The starting design is a nanobody against a DUF3509 domain-containing protein from Pseudomonadaceae. Its CDR3 lies along a target strand, CDR1 rests on a helix, and framework residues meet nearby loops. All structures and changes in binding described here are computed predictions, with no measurement to confirm them.

Target: MTTPITRNTAMRLASEAFVPYGCKVRSHEADDSFSLTVHDLQGQVVLSIENIQSTQYANPLRLAGVIGQARADLQRQGRNLDPWAMPFIPDPEVLPEAPPVY

Starting nanobody: QVQLVESGGGLVQAGGSLRLSCAASGFTFGIIIMYWYRQAPGKEREWVAAITARRGTTRYADSVKGRFTISRDNAKNTVYLQMNSLKPEDTAVYYCNVNGFDSSGDIDHYWGQGTQVTVSA

A model of the two together, with the target as the first chain:
């Protein structure tokens, strides 16, 4: 029984996944979703994901899949990202120390 | 209401050192990542270093690895950049950038106004 990831925790996890690029995350309280944009070092949007819903972010494996696809899309554009991996989250309000990035 | 105050820039001879500071305030739910960027005249802005607020994991651009060290003081919401073995090509305006939750519950990036670093040959 894993505790579901909250929207704020999922937003924080996603914002950490695109270093060195910038990530802006917009919450949508009406439907418990969020959207994100990734920006290059000059501030231009290079990726957008809209309406990431609780069915996608509350489960760590599904959230890791969403983020992983976004990272792959950026890498297909020829963009270099720092290594990243989904951290273990036994409590969605407390982030554990992340495992080593591969 | 979000405020970033950079300091520590100046003129230094090649081989010298400087320490930049950036104090952040006004974030509602805390800071996620703190960054340093730089922009030399006539060039595009480039990323220099990043540090995560919770774990303190650091990342550096290849051009500064081994010479620059990013660090933080979470109690003061302050990020530092220790710059050693400075070269004339490090001359730039250095900008602090902070990623964190704003008062609306969104995550955004906030920029300082920059501090000039000049490295003379």
């Amino acid at each position: 029984m894993t505790t579901p990831i909250t929207r704020n925790t999922a937003m924080r996890l996603a914002s950490e996944a695109f270093v060195p690029y910038g990530c802006k995350v917009r919450s949508h309280e009406a439907d418990d979703s969020f959207s994100l944009t990734v920006h290059d070092l000059q501030g231009q949007v290079v990726l957008s994901i809209e309406n990431i819903q609780s069915t996608q972010y509350a489960n760590p494996l599904r959230l890791a899949g969403v983020i992983g696809q976004a990272r792959a899309d950026l890498q297909r554009q020829g963009r270099n990202l720092d290594p990243w991996a989904m951290p273990f989250i036994p409590d969605p309000e407390v982030l554990p120390e992340a495992p080593p990035v591969y | 209401q979000v405020q970033l105050v950079e300091s520590g820039g100046g003129l230094v001879q090649a081989g010298g050192s400087l320490r930049l500071s950036c104090a952040a305030s006004g974030f509602t739910f805390g800071i996620i990542i703190m960054y340093w960027y730089r922009q030399a005249p006539g060039k595009e802005r480039e990323w220099v270093a990043a540090i995560t607020a919770r774990r303190g994991t650091t990342r550096y651009a290849d051009s500064v690895k081994g010479r620059f060290t990013i660090s933080r003081d979470n109690a003061k919401n302050t990020v530092y950049l220790q710059m050693n073995s400075l070269k004339p090509e490090d001359t730039a305006v250095y900008y602090c950038n902070v990623n964190g939750f704003d008062s609306s519950g969104d995550i955004d990036h906030y920029w300082g106004q920059g501090t000039q670093v000049t490295v003379s040959a």

Numbering runs sequentially along each chain, not by an antibody scheme, and residues belong to the nanobody unless marked as the target's. In CDR3, D106 meets target R26 and S27, I107 lies between helix and strand, and D108 pairs with target K24. Each design adds mutations to the template, the best design so far, and is compared with it.

## Design 1

What does R54Y/D106S do to the complex?

Result: It is predicted to destabilize it. In CDR2, Y54 sheds a like-charge approach to target R12 and touches target L95 and P96. However, S106 keeps only the hydrogen bond to the backbone of target S27, losing that residue's side chain and target R26. Contacts with target Q42 and E97 are also lost, and neither mutation can be blamed alone.

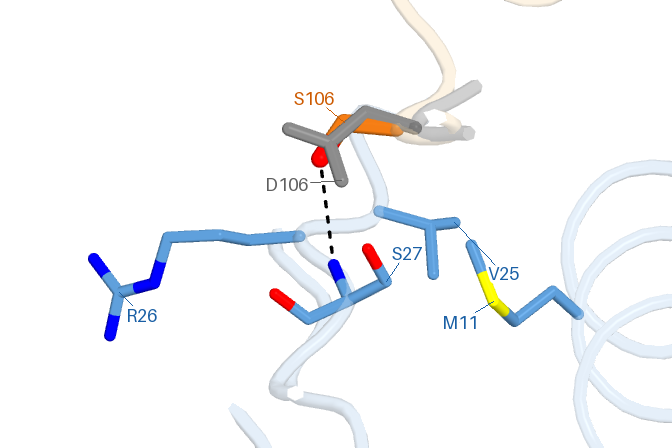
D106S, with the old side chain in gray, the new one in orange, and target residues including R26 and S27 in blue. Only one of the repeated predictions is pictured each time, with dashes for its possible hydrogen bonds; the text counts only contacts that most of the models share.

## Design 2

How does R54D/S103A compare with the template?

Result: It ranks higher and becomes the template. Neither new residue makes a lasting target contact. Replacing a positive charge near target R12 may relieve repulsion, but its effect is not separated from that of S103A.

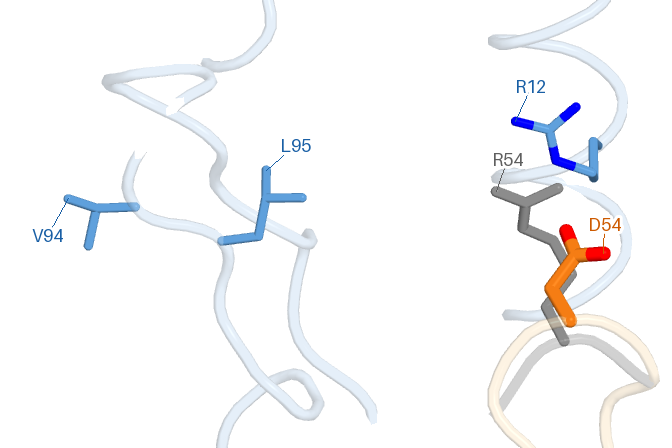
R54D with target R12, V94 and L95.

## Design 3

What happens when D106N swaps an acid for an amide?

Result: It is predicted to be strongly deleterious. D106 lies against target R26 and hydrogen-bonds to target S27, whereas the variant cannot be placed reliably. A negative charge beside the arginine may matter in this template.

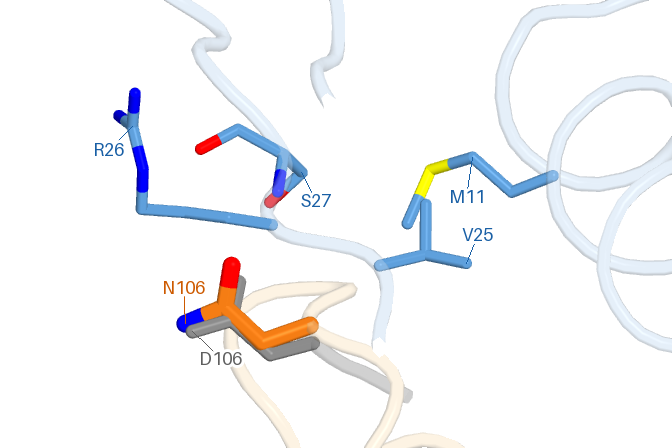
D106N laid onto the template pose, near target R26 and S27.

## Design 4

How does D106H fare?

Result: It ranks far lower, and no dependable binding mode emerges. Histidine is bulkier and lacks the negative charge, so it may fit poorly where aspartate meets target R26 and S27.

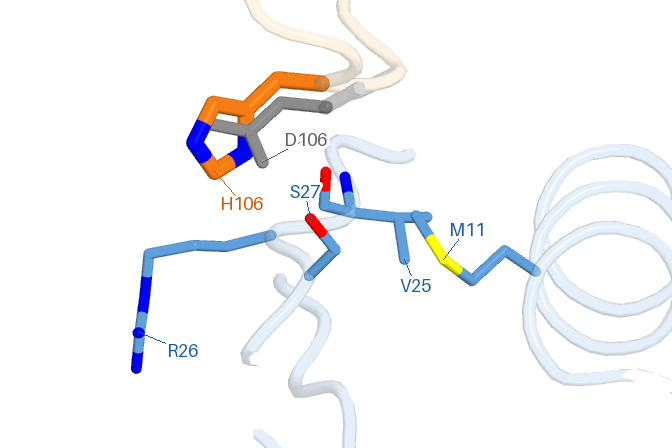
D106H overlaid on the template beside target R26 and S27.

## Design 5

What is expected of D54Y/R55K/D106F?

Result: It is expected to hurt badly, leaving the pose uncertain. Of the replaced residues, only D106 steadily contacts the target. A phenylalanine side chain cannot hydrogen-bond to target S27, making it a plausible but unproven cause.

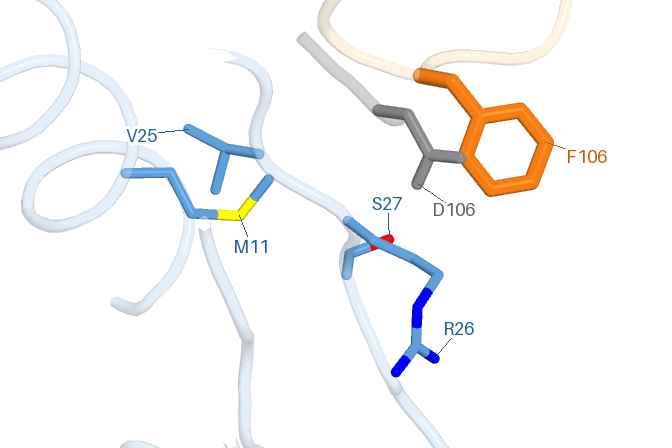
D106F in the template pose, with target V25, R26 and S27.

## Design 6

Where does D54Y/R59K/D108N rank?

Result: Far lower, with no reliable placement. In the template, R59 forms a salt bridge with target D82, and D108 with target K24. Lysine keeps its charge with less reach, while asparagine is neutral. Both pairings may suffer, though D54Y could also contribute.

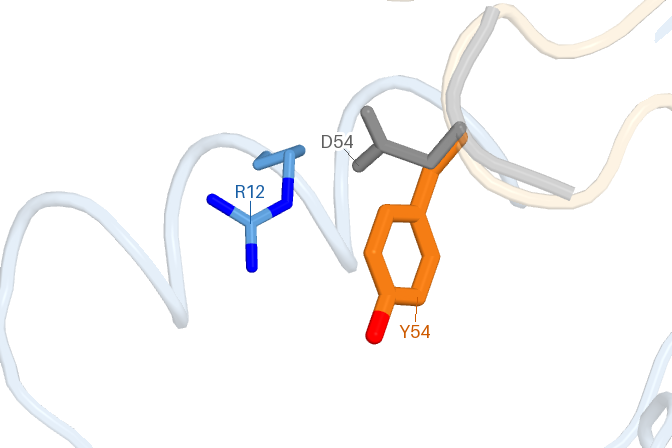
D54Y laid onto the template pose, with target R12.

## Design 7

What follows from I32E in CDR1?

Result: The mutation is predicted to be deleterious. I32 rests against target R12 and E16 on the helix. Glutamate gains a salt bridge to the arginine but sits near the target's glutamate, so repulsion and lost nonpolar contact probably outweigh the gain.

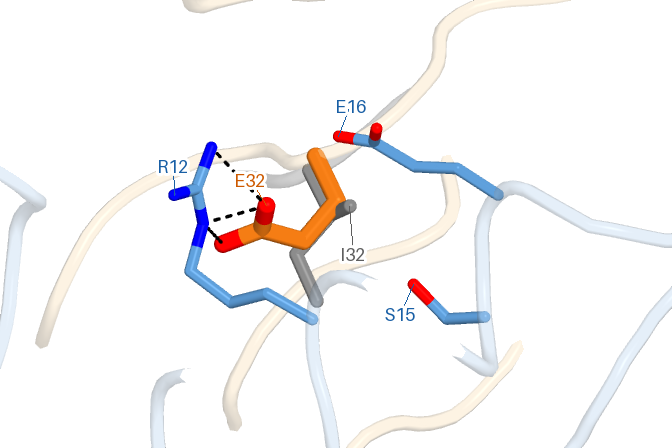
I32E beside target R12, S15 and E16.

## Design 8

What does G100A do in CDR3?

Result: It is predicted to stabilize the complex and is carried forward. Neither glycine nor alanine steadily touches the target, so contacts do not explain the gain. Alanine may restrict the loop's flexibility in a useful way.

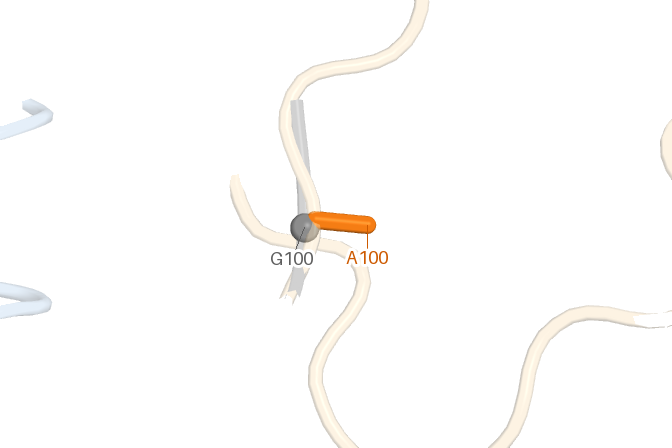
G100A, with no target residue close enough to draw.

## Design 9

How does N99Q/D106N compare?

Result: It ranks far lower. The nanobody adopts a different pose: position 99 trades hydrogen bonds with target S15 and C23 for backbone pairing and packing with target F88, and position 106 leaves the target. The original site appears less favorable with this pair.

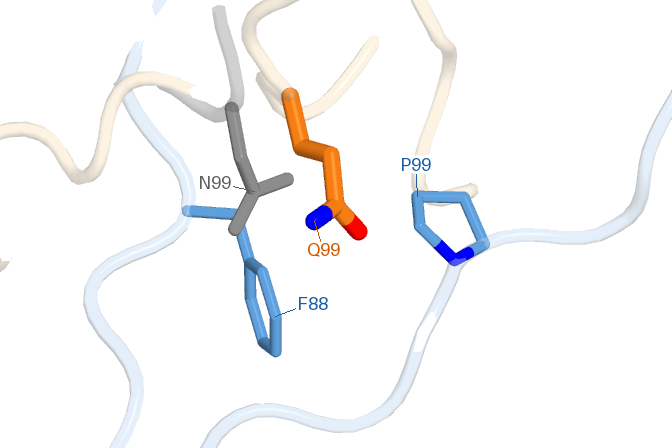
N99Q near target F88 and P99, with the old binder laid onto the new pose.

## Design 10

What is the effect of R59K/I107T/D108V?

Result: Strong destabilization is predicted, and the pose is unresolved. I107 normally nestles against target M11, S15 and V25. Threonine makes that position more polar, valine cannot form the salt bridge to target K24, and lysine may alter the one to target D82. Any of these could contribute.

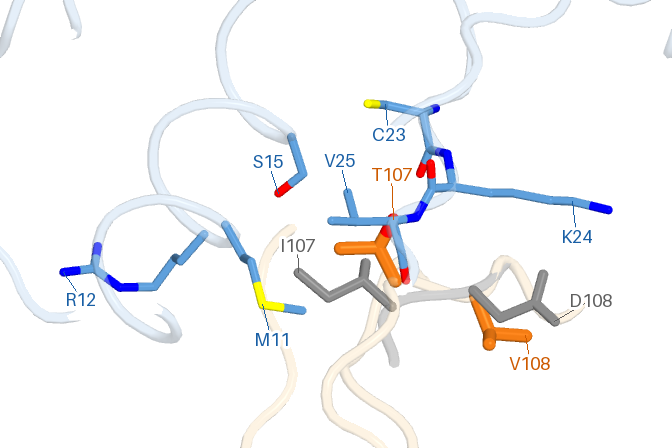
I107T/D108V overlaid on the template, near target M11, S15, K24 and V25.

## Design 11

How does D106N fare now that the template carries A100?

Result: It is again expected to hurt greatly. D106 contacts target R26 and the backbone of target S27, but the variant has no trustworthy pose. Adding A100 is evidently not enough to accommodate the amide.

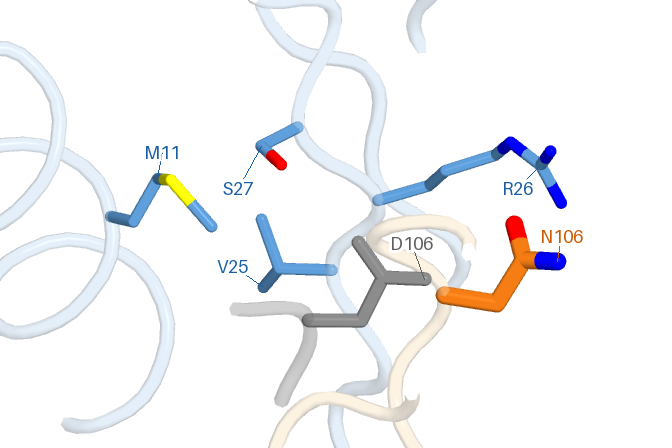
D106N placed on the template pose beside target R26 and S27.

## Design 12

Where does I32T/D106Y/I107T rank?

Result: It falls far below the template, without a credible placement. Both isoleucines that touch the target helix become smaller and more polar, while a large ring replaces the acid beside target R26. Their effects cannot be separated.

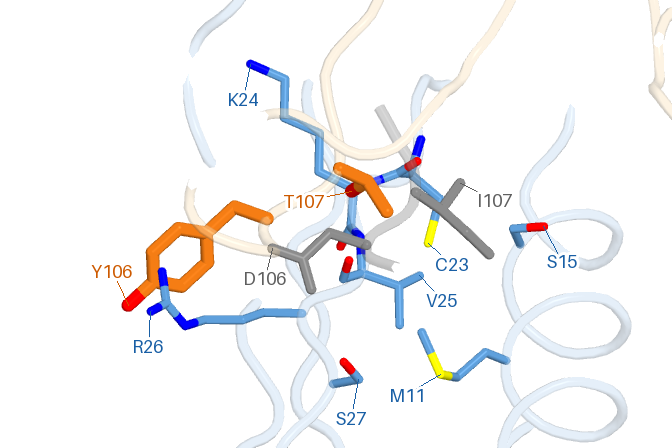
D106Y/I107T in the template pose, with target M11, V25, R26 and S27.

## Design 13

What does I32H do?

Result: It is predicted to be highly deleterious. Isoleucine leans on target R12 and E16, whereas histidine only grazes the arginine. The pose shifts: Y37 gains contact with target P20 and F101 with target M11, but packing against target Q42 and D82 is lost. The polar ring probably fits this helix surface poorly.

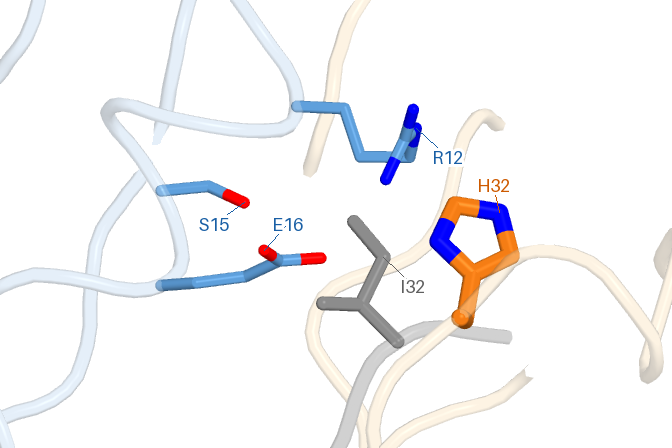
I32H with target R12, S15 and E16.

## Design 14

How does M34R/N99Q/D106N fare?

Result: The combination is predicted to be beneficial and becomes the template. Q99 touches target S15 and hydrogen-bonds to the backbone of target S15 and C23. N106 keeps the aspartate's contacts with target R26 and S27, while F101 loses target N8.

Only M34R distinguishes this design from design 9, so it makes the difference in this background. Yet R34 has no steady target contact. It may act indirectly, perhaps by supporting the shape of the binding loops.

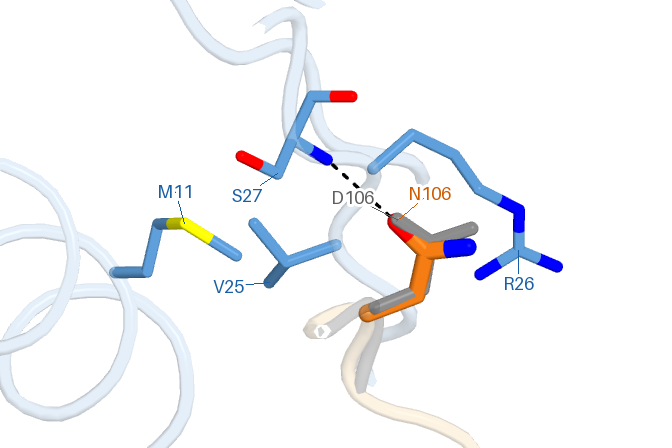
D106N beside target V25, R26 and S27.

## Design 15

What is expected of I33K/R59L?

Result: The pair is expected to hurt severely. As the pose shifts, position 33 exchanges packing on target E16 for a hydrogen bond to its backbone and contact with target V19. L59 touches target V19 and D82 but cannot form the salt bridge, which may explain part of the loss.

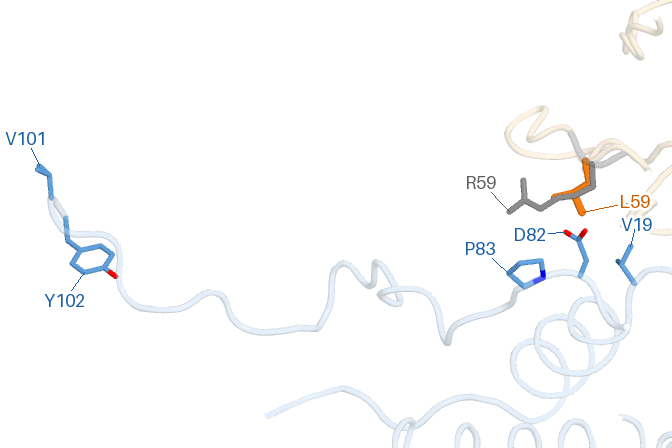
R59L with target V19, D82 and P83.

## Design 16

What happens when I107L exchanges one isomer for another?

Result: The design ranks far lower and cannot be placed with confidence. I107 fits against target M11, S15 and V25 while pairing its backbone with that valine. Leucine is similarly nonpolar, so isoleucine's branching and preference for strands probably matter.

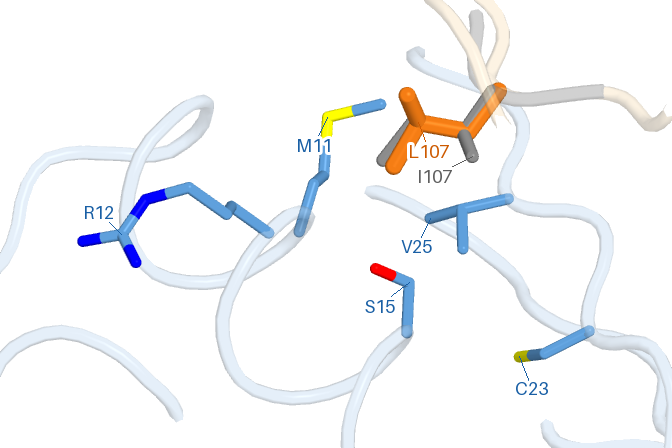
I107L laid onto the template pose, near target M11, S15 and V25.

## Design 17

What is the effect of F29D in CDR1?

Result: It is predicted to be neutral, and the template is unchanged. F29 has no lasting target contact and aspartate merely brushes target R12, consistent with a position outside the main interface.

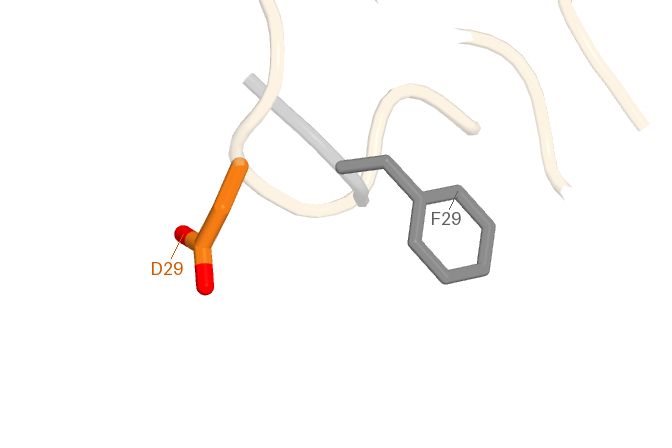
F29D, with no target residue near enough to show.

## What the target wants

The best design overall is design 14, which carries M34R/R54D/N99Q/G100A/S103A/D106N. It ranks far higher than the start, and its interface is predicted with confidence.

Final nanobody: QVQLVESGGGLVQAGGSLRLSCAASGFTFGIIIRYWYRQAPGKEREWVAAITADRGTTRYADSVKGRFTISRDNAKNTVYLQMNSLKPEDTAVYYCNVQAFDASGNIDHYWGQGTQVTVSA

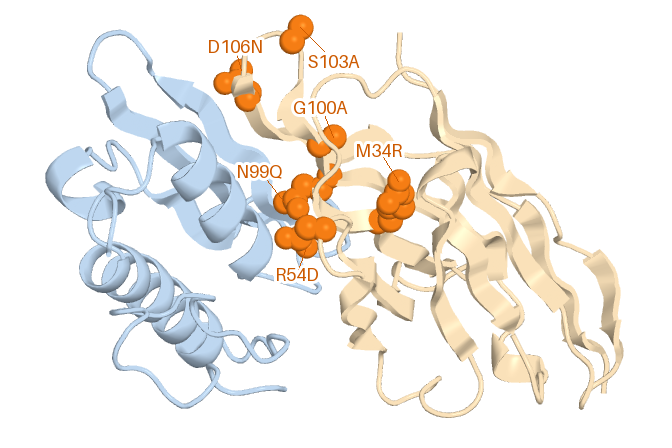
The whole final complex, with the target in pale blue, the binder in pale orange, and side chains that differ from the start as orange spheres.

The predictions favor a CDR3 that pairs with the target strand, with isoleucine at 107 against target M11, S15 and V25. Beside it, Q99 and H109 hydrogen-bond to the target backbone. Position 106 suits a compact polar side chain: aspartate, or asparagine when R34 and Q99 accompany it. Alanine is preferred to glycine at 100.

On the target helix, the favored design keeps nonpolar I32 and I33, while D54 forms a salt bridge with target R12 despite lying near target E16. Framework aromatics Y37 and W47 cover target P20 and L41. The salt bridges from R59 to target D82 and from D108 to target K24 look worth keeping, although these positions are only mutated alongside others.

The predictions argue against glutamate or histidine at 32, rings at 106, and even leucine at 107. They also favor judging mutations in context, since a residue with no steady target contact can change which interface side chains are tolerated.